# Side-chain edits in a minibinder against a bacterial TNase-like protein

The target is a bacterial TNase-like domain-containing protein.

Target sequence: MGFEVIRHLAYTRFMKNADWLYHYKALVTDAYDGDTVTVEIDLGLKTAIKGEKLRLHRINAPEMRGDEKEAGKVARDYLRGRILGKEVLLETIKDKRGKYGRYLAEIWLEQDGGFININDELVTRGLAVYKEY

Starting minibinder sequence: SQRDEEAEAMERALLVNMAMNKRLIKKYRRRDRARARRYLQSYRNVRRAYLAIRAERLARQGQ

The predicted pose of the binder on its target:
């Protein structure tokens, strides 16, 4: 399966997403595991949210404990190599499940004149599975 | 070698991913066949990647 086809689909999905109003530039400052990251979100006007922990939307990485631990570390290390210390575009979606709600994010990385959806890339690389098809 | 160790770690991670998809196939195959079929496609894609990485590693090792 070619990366060019996946890159085109991710770019098209980004341009058609109705959630455009919640896109932010952000610096990735940590990746705790394969589906949880910490970011510094640029709000403009010299204002930023630091230390915001987000969960990658629609996917599950392997657990960082038990018999999935090694696979979880492989996913985390890949994600760190891919986006740690880099500027990304966040599409944030509040998680309405659970007791207090949590912010979920789609992460878009600029590459080769387009944007790649990192959430989808992790799945196509076999480092995560989709939660909601 | 470090390259071979990294390949083996990735191979084991892909086997975990295949197991995760297999559980989801079983969860949905009687409730939602279209969804189960999509997890099956994901499983097959990951299996192909696993076999390719493994074959490359074995070729480097002269096997």
């Amino acid at each position: 399966m070619g990366f060019e086809v996946i890159r085109h689909l991710a770019y098209t999905r980004f341009m058609k997403n109705a959630d455009w109003l919640y896109h932010y530039k952000a610096l990735v400052t940590d990746a705790y595991d394969g589906d949880t990251v910490t970011v510094e979100i640029d709000l403009g006007l010299k204002t930023a949210i630091k230390g915001e922990k987000l969960r990658l939307h629609r996917i599950n990485a392997p657990e960082m404990r038990g018999d999935e631990k090694e696979a979880g570390k492989v996913a985390r290390d890949y994600l760190r190599g891919r986006i740690l210390g880099k500027e990304v575009l966040l599409e944030t979606i509040k998680d309405k499940r659970g007791k207090y709600g949590r912010y979920l994010a789609e992460i878009w990385l600029e590459q080769d004149g387009g944007f790649i959806n990192i959430n989808d890339e992790l799945v196509t690389r076999g480092l995560a599975v989709y939660k909601e098809y | 070698s470090q390259r071979d160790e990294e390949a083996e770690a990735m191979e084991r991670a892909l086997l975990v991913n295949m197991a995760m998809n297999k559980r989801l196939i079983k969860k949905y195959r009687r409730r939602d066949r279209a969804r189960a079929r999509r997890y099956l496609q994901s499983y097959r894609n990951v299996r192909r990647a696993y076999l390719a990485i493994r074959a490359e590693r074995l070729a480097r090792q002269g096997q």

All structures and outcomes described here are computed, and none rests on a measurement.

## R38E

Introduced into the starting design, R38E produces no net change in predicted binding. In the binder's second helix, R38 lies against target Y133, whereas the glutamate finds no lasting partner. Binder M20 also loses target P62, and binder Y39 loses its contact with target Y133 and its hydrogen bond to the backbone of target K131. The contacts do not explain why these losses cost so little. The starting sequence remains the working design.

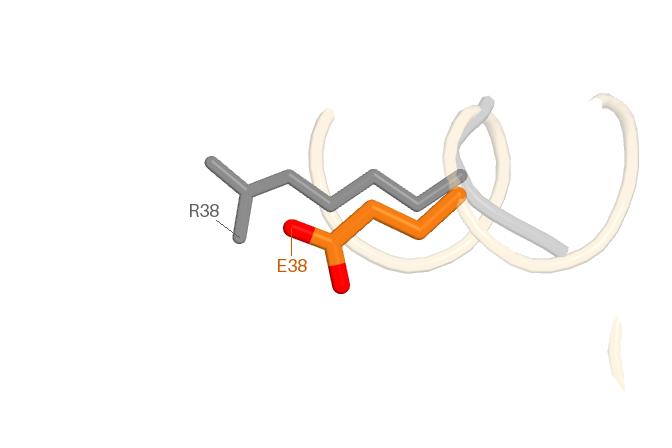
R38E with the old binder overlaid on the new pose, old side chain gray and new orange; target residues, blue in other close-ups, are too distant to appear. In every panel, a dashed line is a polar contact in that particular model; some don't hold up in repeat predictions, and the text doesn't count them.

## N17H

With N17H included, the binder is predicted to fall far short of the working design. N17, in the first helix, rests against target G126 and hydrogen-bonds to the backbone of target G126 and A128. The histidine variant cannot be placed reliably on the target. A bulkier ring probably cannot reproduce the geometry with which the small amide meets both backbone groups, and N17 stays.

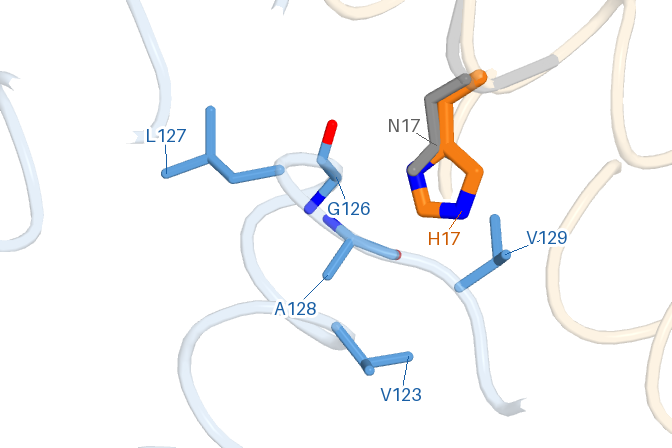
N17H overlaid on the working design's pose, with target V123 and G126 to V129.

## Y39H

Here Y39H raises predicted binding. The tyrosine, in the second helix, hydrogen-bonds to the backbone of target Y130 and K131 and leans on target Y133. Histidine gives up these contacts and settles against target Y130, while binder R35 gains a contact with target E132. The shorter ring may let this helix sit more comfortably against the target's C-terminal loop, outweighing the lost hydrogen bonds. Y39H enters the working design.

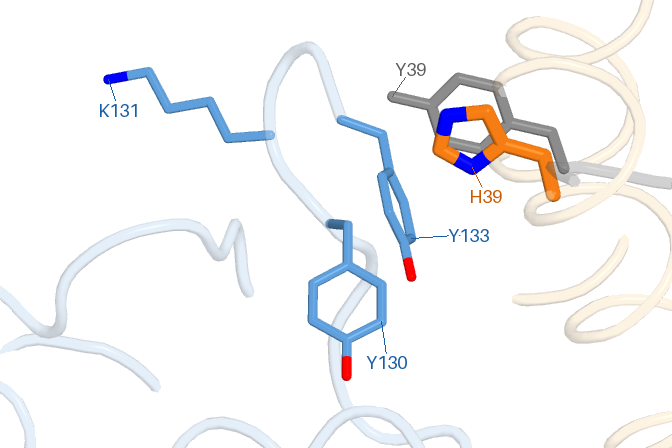
Y39H with target Y130, K131 and Y133.

## M20H

The predicted consequence of M20H for complex formation is a large loss. From the first helix, M20 spans two nonpolar loop residues of the target, P62 and V129. With histidine, no dependable bound arrangement emerges. A rigid, polar ring is likely a poor substitute for a flexible hydrophobic chain on this patch. The edit is dropped.

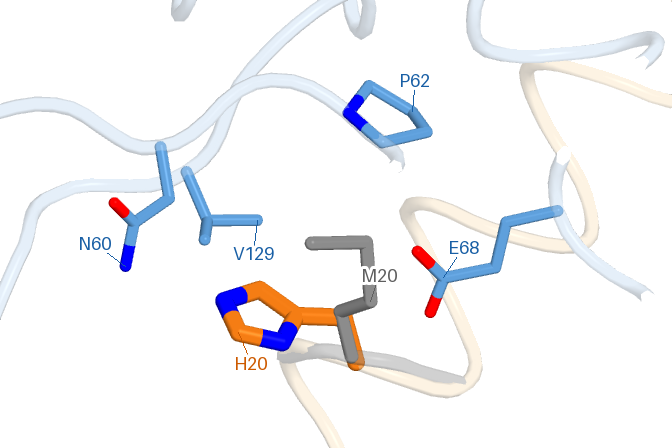
M20H superimposed on the earlier pose, beside target N60, P62, E68 and V129.

## L14E

L14E appears strongly detrimental to modelled binding. L14, in the first helix, covers target G126, and the glutamate variant has no well-defined position on the target. Because glycine has no side chain, a residue covering it lies close to the backbone. A carboxylate there would plausibly lose water without gaining a compensating charge. The working design keeps L14.

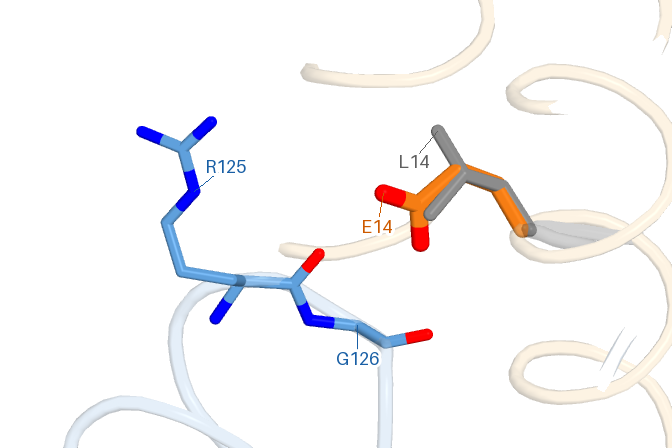
L14E overlaid on the earlier pose, near target R125 and G126.

## L24V

The L24V variant's predicted binding falls far below that of the working design. L24 reaches from the first helix to target V129, but with valine the placement of the binder becomes uncertain. Both residues are hydrophobic, so shape is the likelier cause: valine is shorter, branches nearer the backbone and is less favorable in a helix. L24 is retained.

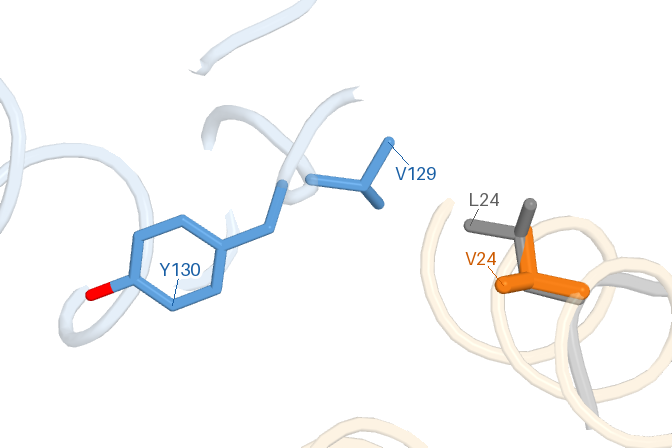
L24V set on the earlier pose, with target V129 and Y130.

## N17R

Introduced into the working design, N17R produces a large loss in predicted binding. The edit removes the amide that bonds to the backbone of target G126 and A128, and no credible complex results. Arginine has ample hydrogen-bond donors, but it is long and charged. Together with N17H, this suggests that the site needs a compact polar group with the right geometry. N17 again stays.

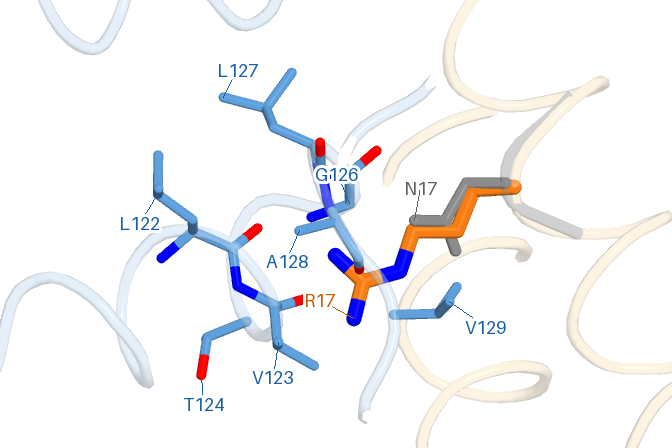
N17R overlaid on the earlier pose, among target residues including V123, G126, L127 and A128.

## A49L

As long as A49L is included, the binder is expected to outbind the working design. A49, in the second helix, makes no persistent contact, whereas leucine reaches target R125 at the end of a target helix. The arginine's aliphatic stem can serve as a packing surface, which may account for the gain. Binder R35 loses its contact with target E132 in the same variant. A49L is carried forward alongside Y39H.

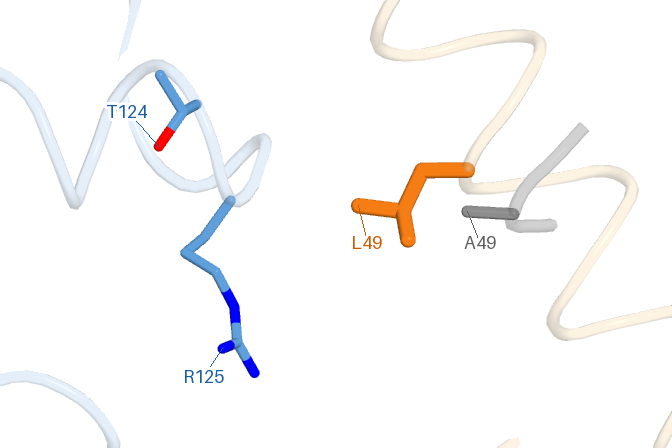
A49L with target T124 and R125.

## V16K

Here V16K sharply lowers predicted binding. In the working design, V16 of the first helix sits against target E68 and A71. The lysine variant yields no trustworthy placement, even though the acidic E68 might seem a natural partner. The position probably calls for close nonpolar packing, which a long, charged side chain would disturb. The edit is set aside.

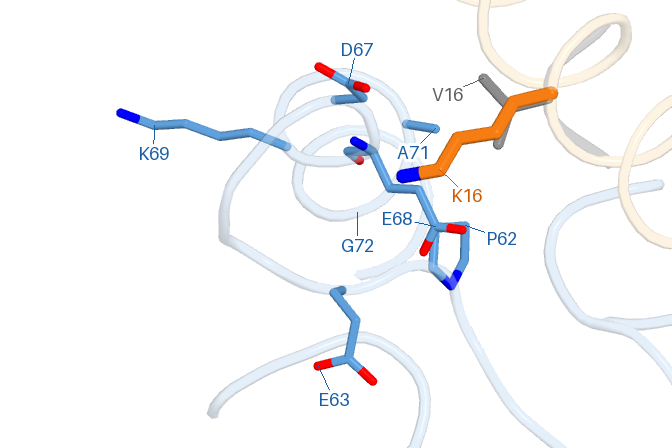
V16K superimposed on the earlier pose, with target residues including P62, E63, D67, E68 and A71.

## R35A

For R35A, the computed effect on complex formation is a gain. R35, early in the second helix, only grazes target Y133, while alanine fits against target E132. That glutamate also gains a contact with binder Y28 and a hydrogen bond from binder H39. Removing the long arginine seems to make room for E132 among these residues, although it also comes near the like charge of binder D32. R35A joins Y39H and A49L in the working design.

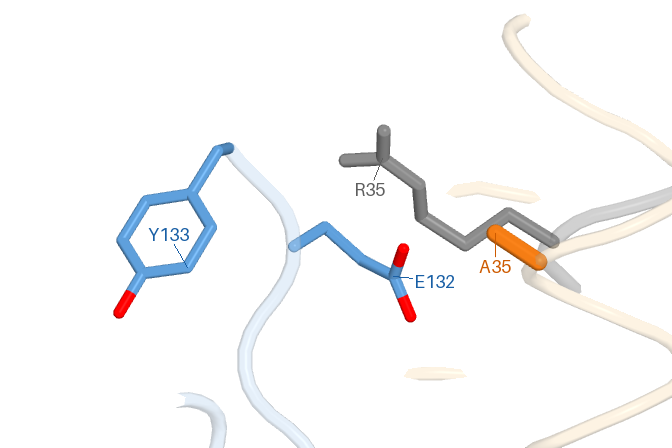
R35A with target E132 and Y133.

## S42V

S42V appears inconsequential for predicted binding. S42, in the second helix, makes only glancing contact with target V123 and Y130, and valine engages both more fully. A nonpolar side chain suits these neighbors, so the contacts leave the lack of benefit unexplained. The working design keeps S42.

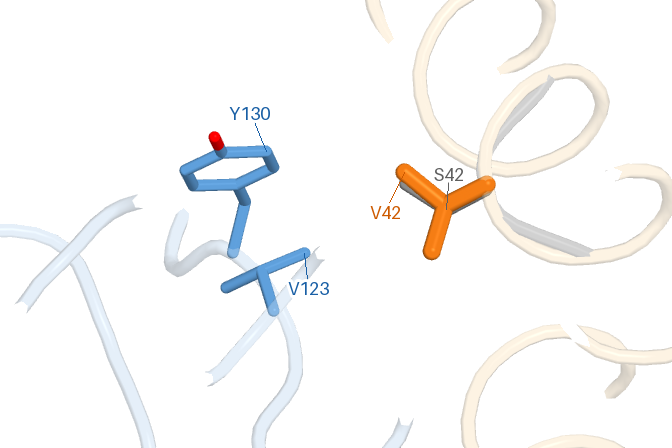
S42V with target V123 and Y130.

## A35V

The A35V variant's modelled binding parallels that of the working design. Valine lies against target E132 just as alanine does, and binder D32 is no longer close to that glutamate. Easing this like-charge approach brings no evident net advantage. Position 35 seems to accept either small nonpolar residue, and A35 stays.

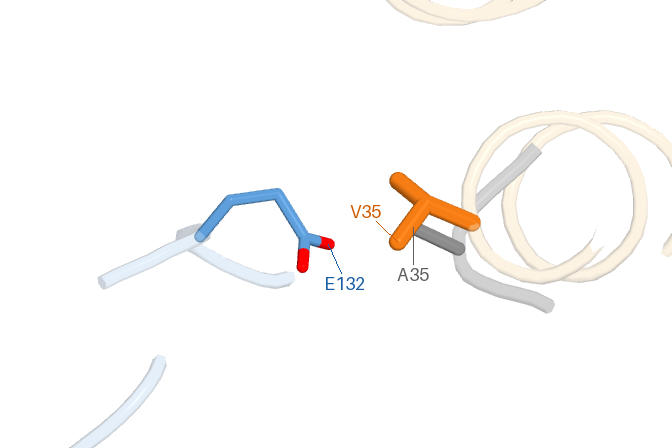
A35V beside target E132.

## V46T

Introduced into the working design, V46T produces no net change in computed binding. V46, in the second helix, rests on target G126, which threonine only brushes. The two side chains have nearly the same shape, with a hydroxyl replacing one methyl group, and that similarity may explain the tolerance. V46 is kept.

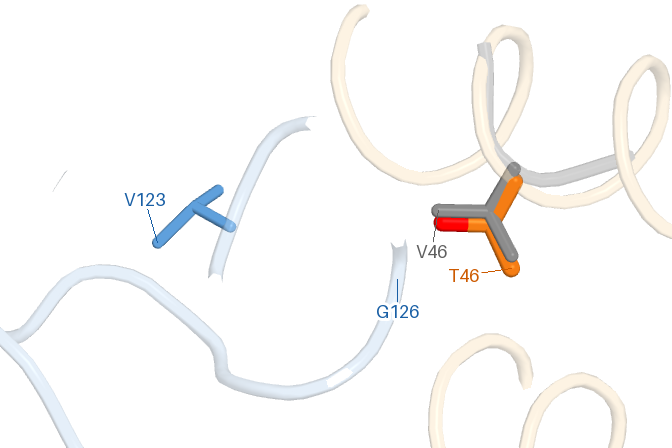
V46T with target V123 and G126.

## V16L

With V16L included, the binder is predicted to track the working design closely. At this stage V16 contacts only target A71. Leucine instead reaches target P62 and E68, while binder M20 loses its contact with P62. The edit seems to redistribute packing without improving it. Its contrast with V16K suggests that the position tolerates some added bulk more readily than a positive charge. V16 remains.

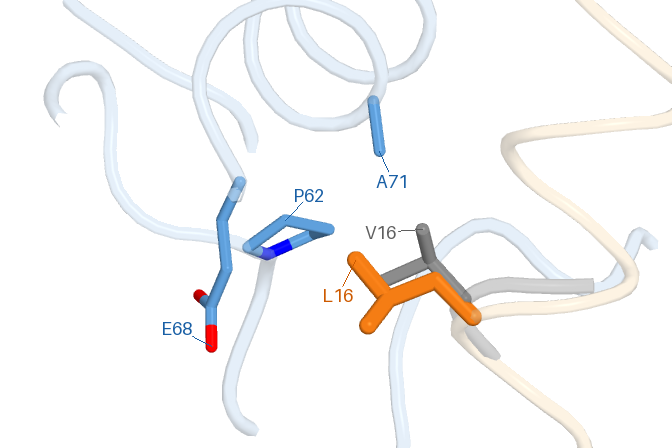
V16L with target P62, E68 and A71.

## L49N

Here L49N keeps predicted binding steady. The leucine's contact with target R125 gives way to a hydrogen bond between asparagine and the backbone of target T124. Since both residues reach the target and alanine makes no stable contact, reach may matter more than hydrophobicity at this position. The working design retains L49.

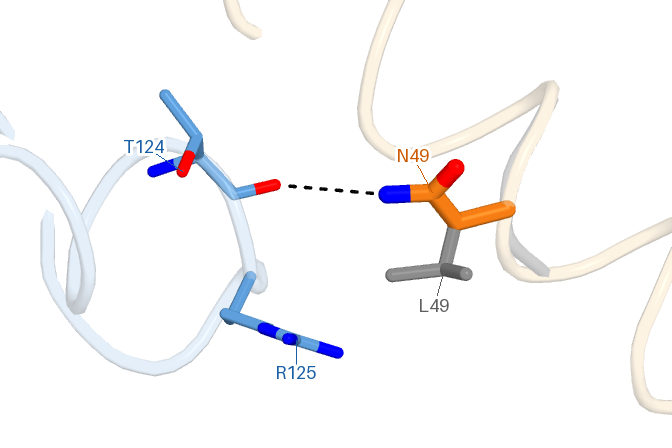
L49N with target T124 and R125.

## M20I

M20I makes no appreciable difference to predicted complex formation. Methionine touches target P62 and V129, whereas isoleucine keeps only V129. Set against the large loss with histidine, this suggests that an aliphatic side chain against V129 matters more than the contact with P62. M20 is left in place.

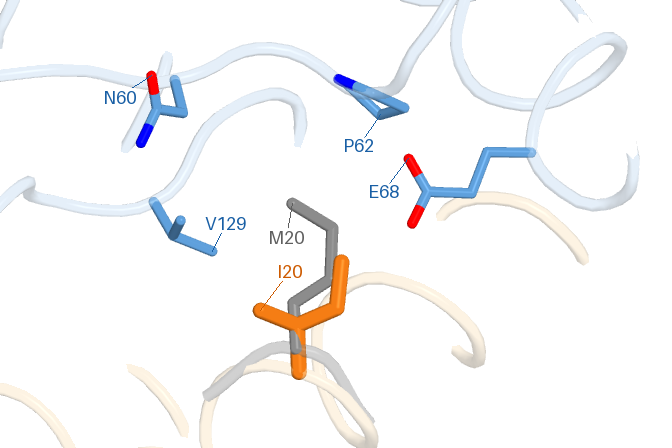
M20I with target N60, P62, E68 and V129.

## R35A+Y39H+A49L

The best design of the series carries R35A+Y39H+A49L. Its predicted binding is far better than that of the starting design, and its interface is modelled with confidence. All three edits lie in the second helix, and each improves on the design into which it is introduced.

Final sequence: SQRDEEAEAMERALLVNMAMNKRLIKKYRRRDRAAARRHLQSYRNVRRLYLAIRAERLARQGQ

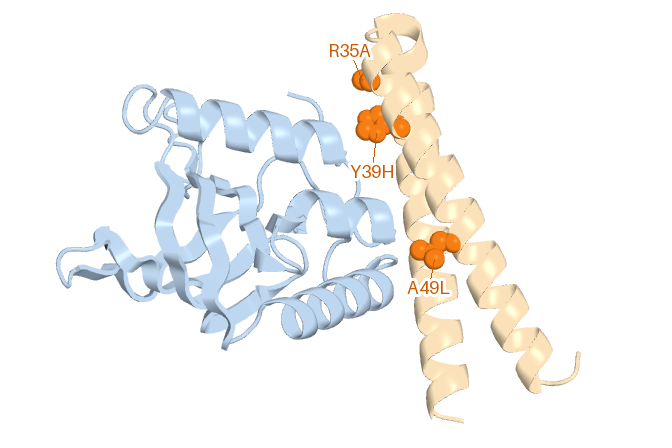
The whole final complex, with the target pale blue, the binder pale orange and the side chains changed by R35A+Y39H+A49L as orange spheres.

## What the predictions favor against this target

The predictions favor an interface carried by the binder's first helix, where all the large losses occur. Position 17 is best left as asparagine, bonded to the backbone of target G126 and A128. Around it, aliphatic side chains are preferred: leucine at 14 over target G126, valine or leucine at 16, and methionine or isoleucine at 20 together with leucine at 24 against target V129. Binder M10 and A13 add packing around target V74, and binder R12 and R23 form salt bridges with target E70 and E68, respectively, although no variant tests these four positions.

The second helix is more accommodating. Here the predictions favor a small nonpolar residue at 35 against target E132, histidine at 39 against target Y130 and E132, and a residue at 49 long enough to reach target T124 or R125, whether leucine or asparagine. Serine and valine serve about equally at 42, as do valine and threonine at 46.

The substitutions to avoid are histidine or arginine at 17, glutamate at 14, lysine at 16, histidine at 20 and the shorter valine at 24. A nearby target glutamate is not enough reason to use a positive side chain, since nonpolar residues are predicted to do better than lysine at 16 and arginine at 35.